# Reading the surface of YcnE through nanobody swaps

A phenylalanine on a helix of YcnE, a putative monooxygenase from Bacillota, marks a hydrophobic patch that extends across neighbouring strands. Our starting nanobody (VHH) reaches this patch with its third binding loop, CDR3, while CDR1 and CDR2 meet mostly polar residues nearby. The structures and verdicts here reflect how a predictive model sees the interface, and none comes from an experiment.

Target sequence: MITIIAKFNVLNGSVDEFKKCAVNVVRDTRKEKGNLAYKIYQSREDATKFTFIEEWLNDTAIEQHNNAKHFLQFLEDIKPLTEGDVQIEQLIKVPSVFC

Starting nanobody: EVQLLESGGGLVQPGGSLRLSCAASGFTSGTILMSWVRQAPGKGPEWVSGISGSSGSTYYADSVQGRFTISRDNSKNTLYLQMNSLRAEDTAVYYCARVTIYVLLRESVGGNIVSRGQGTLVTVSS

Predicted complex (target, then binder):
């Protein structure tokens, strides 16, 4: 299982439109068979900072998402709403140990 | 360690073809595309094409769609770019690179480049 953190910088004045786009892509991504979780968060400290927290079954699920119409449409739609680089990190859970 | 070494650049006339190669090790998967990025004189880097790690799905910038073909040979750990119908505006140093999928959001690559090689020069001139 793979966790993805993806952080976006949204232009001042574009926050409401970005939220609409994000809610739509969340809805459609949650329908993907290999998606285990897909959530959008706004920073409490800076209203223009947004973070997706995603859980995927495996790399194949992520690649299918990358080819999905709803994801590609989302990227196109947010192009004029965002600036700078997307900060992305892929994570795996540290296993718990029980005595 | 990831190592990327490009070759195959040279001088070619408009309408001609070249095939670039990249000896690569340490492929990744997930949100990383093995990619070709180019930089023309006086311009910022431009993403050209990418291929995904496990599925082999290919992606192209609009400027090269239909003229360039990305491929790889996993048995040789080699990435290729077949460039056909070359134009003067294709003149650039071409880099083999590891790039995030979010390159599709930005036309310039900026911070989307994780790593790249030293590049190979392609000159398209009559």

Residues are numbered sequentially along each chain, not by an antibody scheme. The target's phenylalanine is Phe71, and the binder's Ile101 and Tyr102 both rest against it. Each variant is built on, and compared with, the best design so far, called the reference.

## p.Leu104Trp

The binder's Leu104, in CDR3, leans on Leu75 in a target helix. What happens when it becomes tryptophan?

Prediction: The variant ranks far lower. The model cannot place it reliably, so there are no new contacts to read. The broad indole ring may be a poor substitute for leucine's shape.

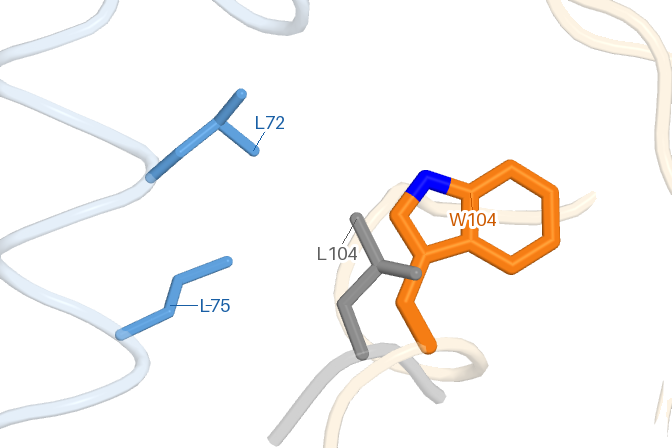
The p.Leu104Trp swap, with the old side chain in gray, the new one in orange, and target residues Leu72 and Leu75 in blue. Dashes in these pictures mark polar contacts in a single prediction; the text follows the consensus of the predictions, so the two can differ.

## p.Leu105Ile

Next along CDR3, Leu105 sits against the target's helical Leu75 and Ile78. How does its isomer, isoleucine, compare?

Prediction: The modelled interaction gets much weaker, and no dependable binding arrangement emerges. Isoleucine is equally large but branches closer to the backbone, which suggests that shape matters here.

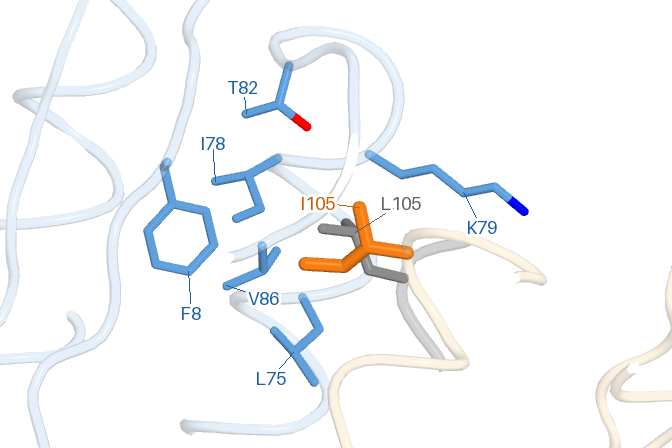
The p.Leu105Ile swap near target residues Leu75, Ile78 and Lys79.

## p.Leu105Tyr

Tyrosine brings an aromatic ring and a hydroxyl. How does it fare where the binder's Leu105 meets target Leu75 and Ile78?

Prediction: This nanobody is predicted to bind far more weakly, and its placement is uncertain. A long, rigid ring probably cannot reproduce leucine's fit.

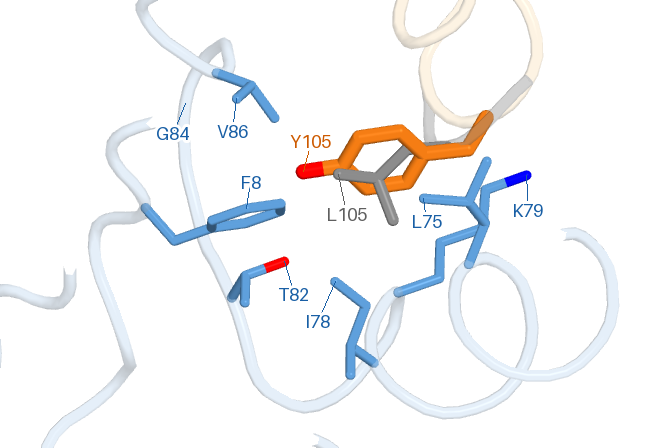
The p.Leu105Tyr swap with target residues including Phe8, Leu75 and Ile78.

## p.Ser55Lys

In CDR2, Ser55 hydrogen-bonds to Glu63 on a target helix. What does a positively charged lysine do beside that acid?

Prediction: The ranking is essentially unchanged, and the starting design remains the reference. Lys55 lies against Glu63 and makes a backbone hydrogen bond to it, but no salt bridge appears. The new contacts may simply offset the lost serine bond.

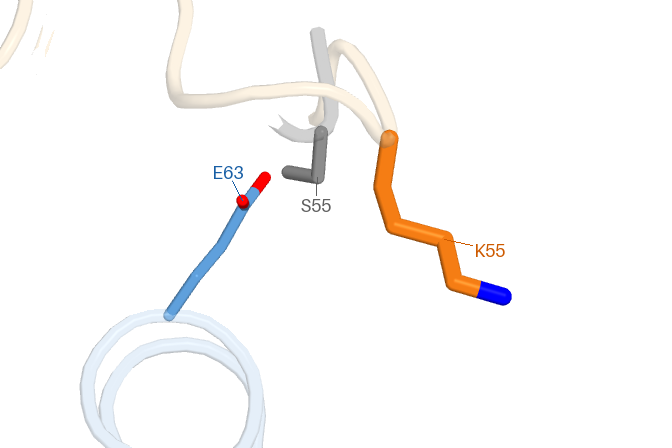
The p.Ser55Lys swap beside the target's Glu63.

## p.Thr31Ile

Thr31, in CDR1, touches Ile88 and hydrogen-bonds to Gln90, both on a target strand. What comes of trading it for nonpolar isoleucine?

Prediction: The variant is predicted to bind more tightly and becomes the reference. Ile31 gives up the hydrogen bond and nestles against both Ile88 and Gln90. Nonpolar contact seems to be worth more on this strand than the hydroxyl's bond.

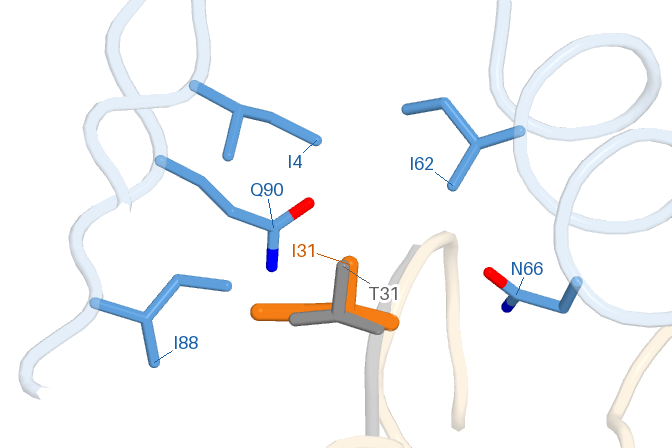
The p.Thr31Ile swap among target residues Ile4, Ile62, Asn66, Ile88 and Gln90.

## p.Gly30Tyr

With Ile31 in place, its CDR1 neighbour Gly30 makes a backbone hydrogen bond to the target's Asn66. What if this glycine becomes tyrosine?

Prediction: Predicted binding weakens sharply, and the model settles on no trustworthy complex. Glycine permits close approaches and unusual backbone angles, and the loop may need either.

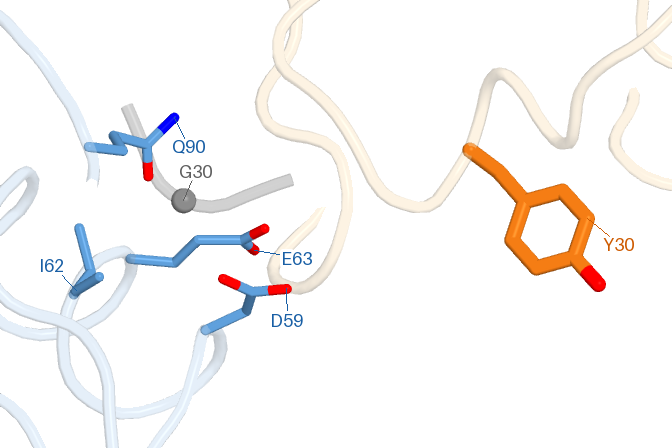
The p.Gly30Tyr variant laid onto the reference's pose, near target residues Asp59, Ile62, Glu63 and Gln90.

## p.Gly30Asn

The binder's Gly30 reaches target Asn66 through its backbone alone. How does a modest polar side chain, asparagine, change things?

Prediction: It ranks far below the reference. Yet Asn30 keeps the Asn66 bond, hydrogen-bonds to the target's Asp59 and Gln90, and touches Asp59, Ile62 and Glu63. These contacts do not explain the drop, though strain from replacing glycine might.

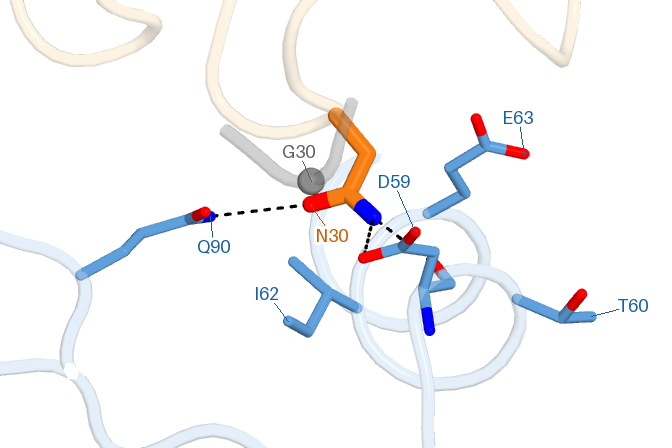
The p.Gly30Asn swap with target residues Asp59, Thr60, Ile62, Glu63 and Gln90.

## p.Leu105Phe

In the current reference, CDR3's Leu105 contacts the target's Leu75, Ile78 and Lys79. What does phenylalanine do in its place?

Prediction: The modelled interaction becomes far weaker, with no reliable pose. Since phenylalanine lacks tyrosine's hydroxyl, that group alone is unlikely to explain the earlier result. Ring shape is the more plausible obstacle.

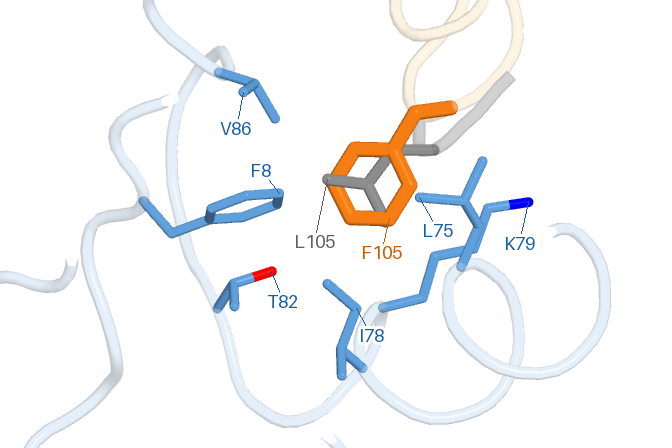
The p.Leu105Phe swap beside target residues Leu75, Ile78 and Lys79.

## p.Leu105Glu

The binder's Leu105 touches a positive target residue, Lys79, as well as Leu75 and Ile78. How does negatively charged glutamate fare?

Prediction: Much weaker binding is expected, and the docking is unresolved. Putting a charge against leucine and isoleucine probably costs more than any attraction to lysine repays.

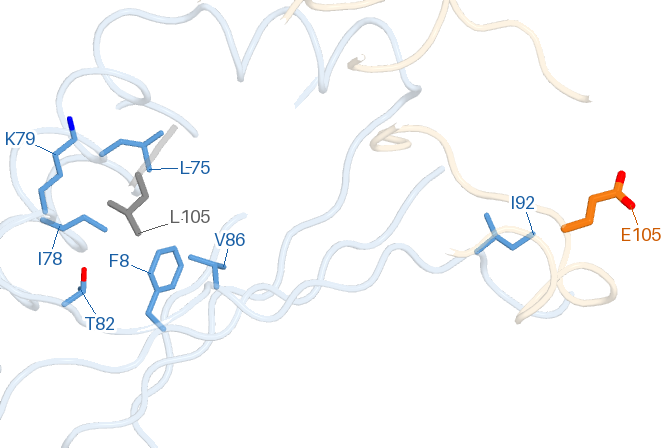
The p.Leu105Glu variant overlaid on the reference's pose, with target residues including Leu75, Ile78 and Lys79.

## p.Ser57Thr

Ser57, in CDR2, hydrogen-bonds to the target's helical Asn67. What difference does threonine's extra methyl group make?

Prediction: The modelled interaction gets stronger, so the reference now carries Thr57 alongside Ile31. Thr57 rests against Asn67 instead of hydrogen-bonding to it, and the binder's Tyr59 also loses its bond to Asn67. A snugger fit may outweigh those bonds, for which water competes.

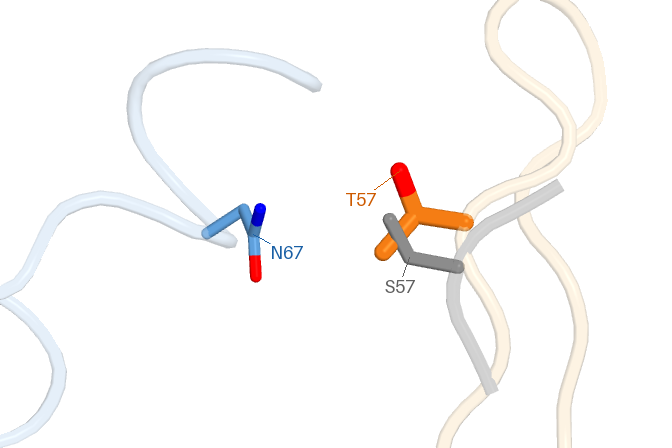
The p.Ser57Thr swap next to the target's Asn67.

## p.Gly30Ile

The backbone of CDR1's Gly30 now hydrogen-bonds to both Glu63 and Asn66 on the target. What follows from putting isoleucine here?

Prediction: The variant falls far down the ranking. Ile30 touches the target's Ile2, Asp59, Ile62 and Gln90 but loses glycine's backbone bonds.

CDR2's contacts shift too. Ser52, Ser54 and Ser55 gain hydrogen bonds to target Asn67, while Ser55 loses its backbone bond to Glu63 and Thr57 leaves Asn67. A side chain at position 30 appears to disturb how the loops sit on the helix.

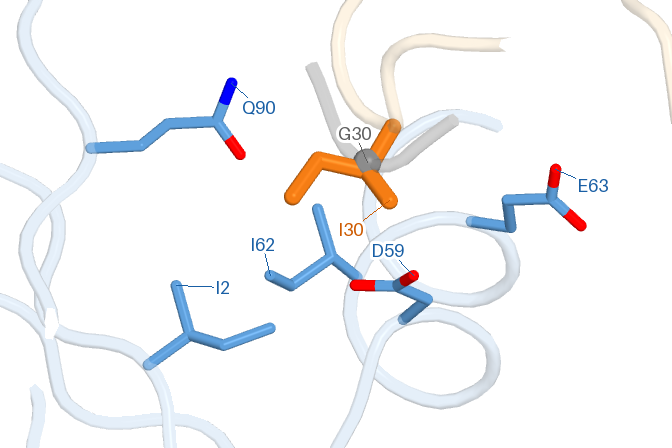
The p.Gly30Ile swap among target residues Ile2, Asp59, Ile62, Glu63 and Gln90.

## p.Leu105Phe with Thr57 present

The binder's Leu105 still lies against target Leu75, Ile78 and Lys79. How does phenylalanine compare in this updated reference?

Prediction: It is again predicted to bind far more weakly, without a credible placement. The CDR2 swap apparently does nothing to make room for a ring in CDR3.

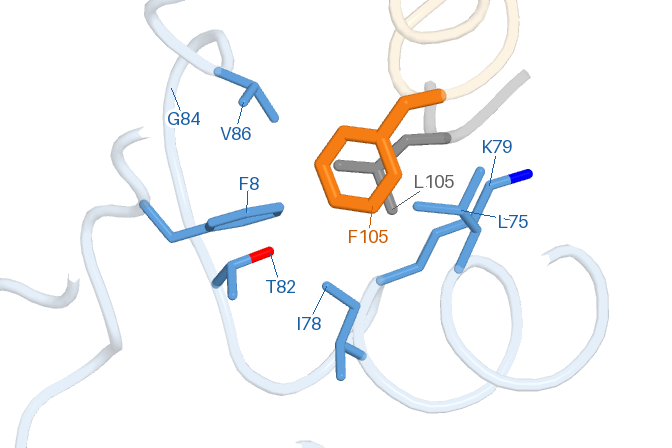
The p.Leu105Phe swap with target residues including Phe8, Leu75, Ile78 and Lys79.

## p.Leu104Val

CDR3's Leu104 contacts the target's Leu75. What is the effect of shortening it to valine?

Prediction: Modelled binding is much weaker, and the complex is too uncertain to inspect. With both larger tryptophan and smaller valine disfavoured, leucine's particular shape may support the contact or the loop's fold.

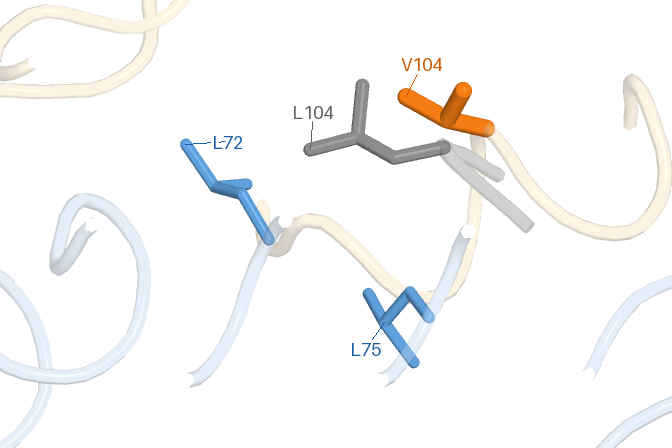
The p.Leu104Val swap near the target's Leu72 and Leu75.

## p.Leu105Tyr with Ile31 and Thr57 present

Here tyrosine replaces the binder's Leu105, which touches target Leu75, Ile78 and Lys79. Does the result depend on the swaps now carried in CDR1 and CDR2?

Prediction: As before, tyrosine ranks far lower and yields no convincing pose. The preference for leucine looks independent of those swaps.

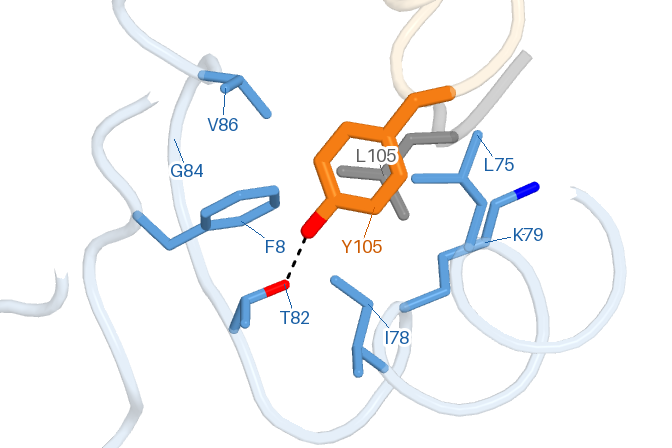
The p.Leu105Tyr swap near target residues Leu75, Ile78, Lys79 and Thr82.

## p.Asn112Tyr

Asn112, late in CDR3, only grazes Asp85 in a target loop. What does tyrosine's longer reach bring?

Prediction: The modelled interaction weakens greatly. Tyr112 lies against Asp85 and hydrogen-bonds to the backbone of target Val86, while the binder's Ser52 and Ser55 gain bonds to Asn67.

However, binder residues Ile31 and Thr57 lose contact with target Ile88 and Asn67 respectively, and Ser55's backbone bond to Glu63 disappears. The local gain may come at the price of shifting the other loops.

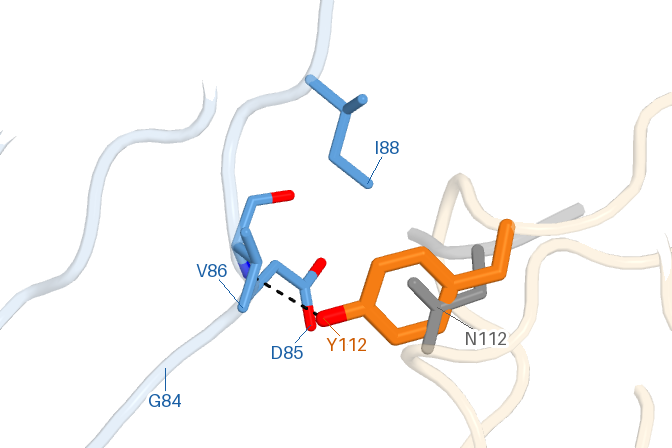
The p.Asn112Tyr swap with target residues Gly84, Asp85, Val86 and Ile88.

## p.Arg106Tyr

Arg106, in CDR3, hydrogen-bonds to the target's backbone at Lys79, Thr82 and Gly84. It also bonds to Thr82's side chain and touches Glu83. How does tyrosine perform here?

Prediction: The variant is predicted to bind more weakly. Tyr106 only touches Gly84 and bonds to its backbone. Arginine can donate hydrogen bonds in several directions, which probably suits this helix end and loop better than a lone hydroxyl does.

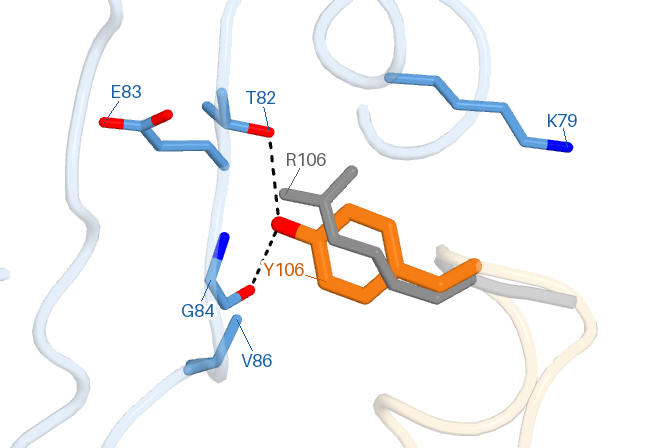
The p.Arg106Tyr swap beside target residues Lys79, Thr82, Glu83, Gly84 and Val86.

## p.Ile31Val

In the reference, CDR1's Ile31 meets the target's strand residues Ile4, Ile88 and Gln90. What happens with valine, one carbon smaller?

Prediction: This variant ranks higher and takes over as the reference. Val31 keeps those contacts and adds a backbone hydrogen bond to Gln90, although the binder's Arg106 loses its bond to the backbone of target Lys79. Valine is shaped like threonine but nonpolar like isoleucine, so it may preserve the packing while letting the backbone approach.

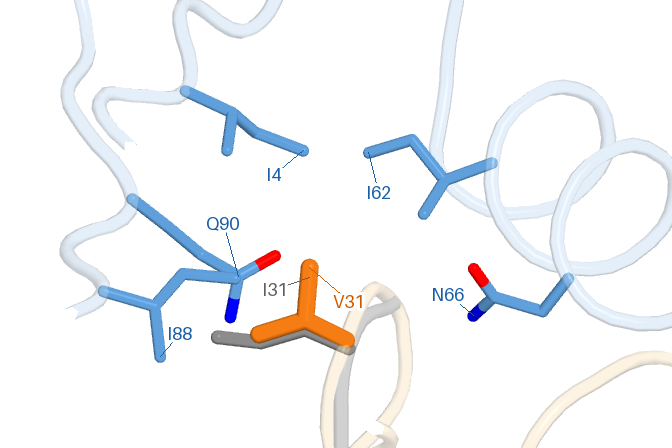
The p.Ile31Val swap among target residues Ile4, Ile62, Asn66, Ile88 and Gln90.

## p.Leu105Glu with Val31 and Thr57 present

The binder's Leu105 retains its contacts with target Leu75, Ile78 and Lys79. How does glutamate fare in this setting?

Prediction: Once more the modelled interaction is far weaker, with no secure placement. The likely cause remains a charge where leucine's nonpolar shape fits.

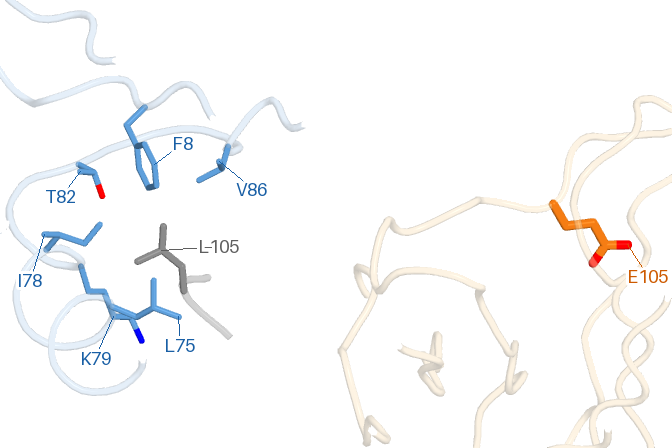
The p.Leu105Glu swap near target residues Phe8, Leu75, Ile78 and Lys79.

## The resulting design: p.Thr31Val + p.Ser57Thr

The best design overall carries p.Thr31Val + p.Ser57Thr, having reached valine by way of isoleucine. It ranks far higher than the starting nanobody, and its interface is modelled with confidence.

Final nanobody: EVQLLESGGGLVQPGGSLRLSCAASGFTSGVILMSWVRQAPGKGPEWVSGISGSSGTTYYADSVQGRFTISRDNSKNTLYLQMNSLRAEDTAVYYCARVTIYVLLRESVGGNIVSRGQGTLVTVSS

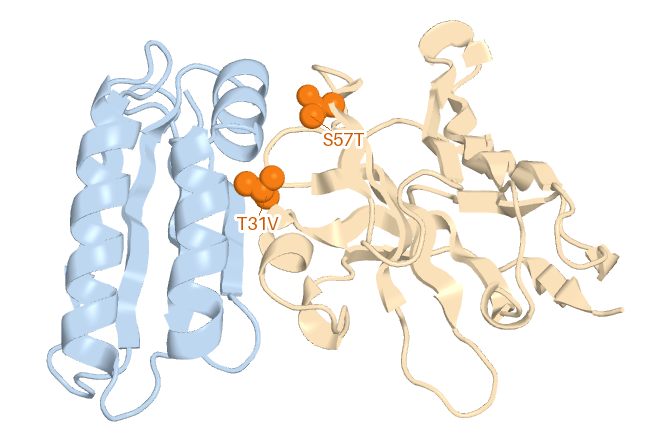
The whole final complex, with the target in pale blue, the binder in pale orange, and the side chains that differ from the start as orange spheres.

## What YcnE wants from a binder

The predictions favor a hydrophobic CDR3 core. The binder's Thr100 meets target Ile88, Ile101 meets Asn66 and Phe71, and Tyr102 spans Phe8, Phe71, Leu75, Val86 and Ile88, though no swap tests these positions. Leucine beats every alternative tried at binder positions 104 and 105, even though Leu104 is not among the final design's contacts.

Beside that core, arginine is favored over tyrosine at position 106, where it bonds to the target's backbone at Thr82 and Gly84. In the final model, the binder's Glu107 also forms a salt bridge with Lys79, and Gly111's backbone bonds to Asp85.

In CDR1 and CDR2, the predictions favor small residues: glycine at 30 beside target Glu63 and Asn66, valine at 31 against the strands, and threonine at 57 against Asn67. The backbone of binder residues 53 to 55 holds Glu63, and lysine at 55 brings no clear gain.

The changes to avoid are a side chain at 30, a resized leucine at 104, rings, altered branching or negative charge at 105, and tyrosine at 106 or 112. Extra local contacts can accompany much weaker predicted binding, and the modelled gains here all come from small adjustments to side chains already touching the target.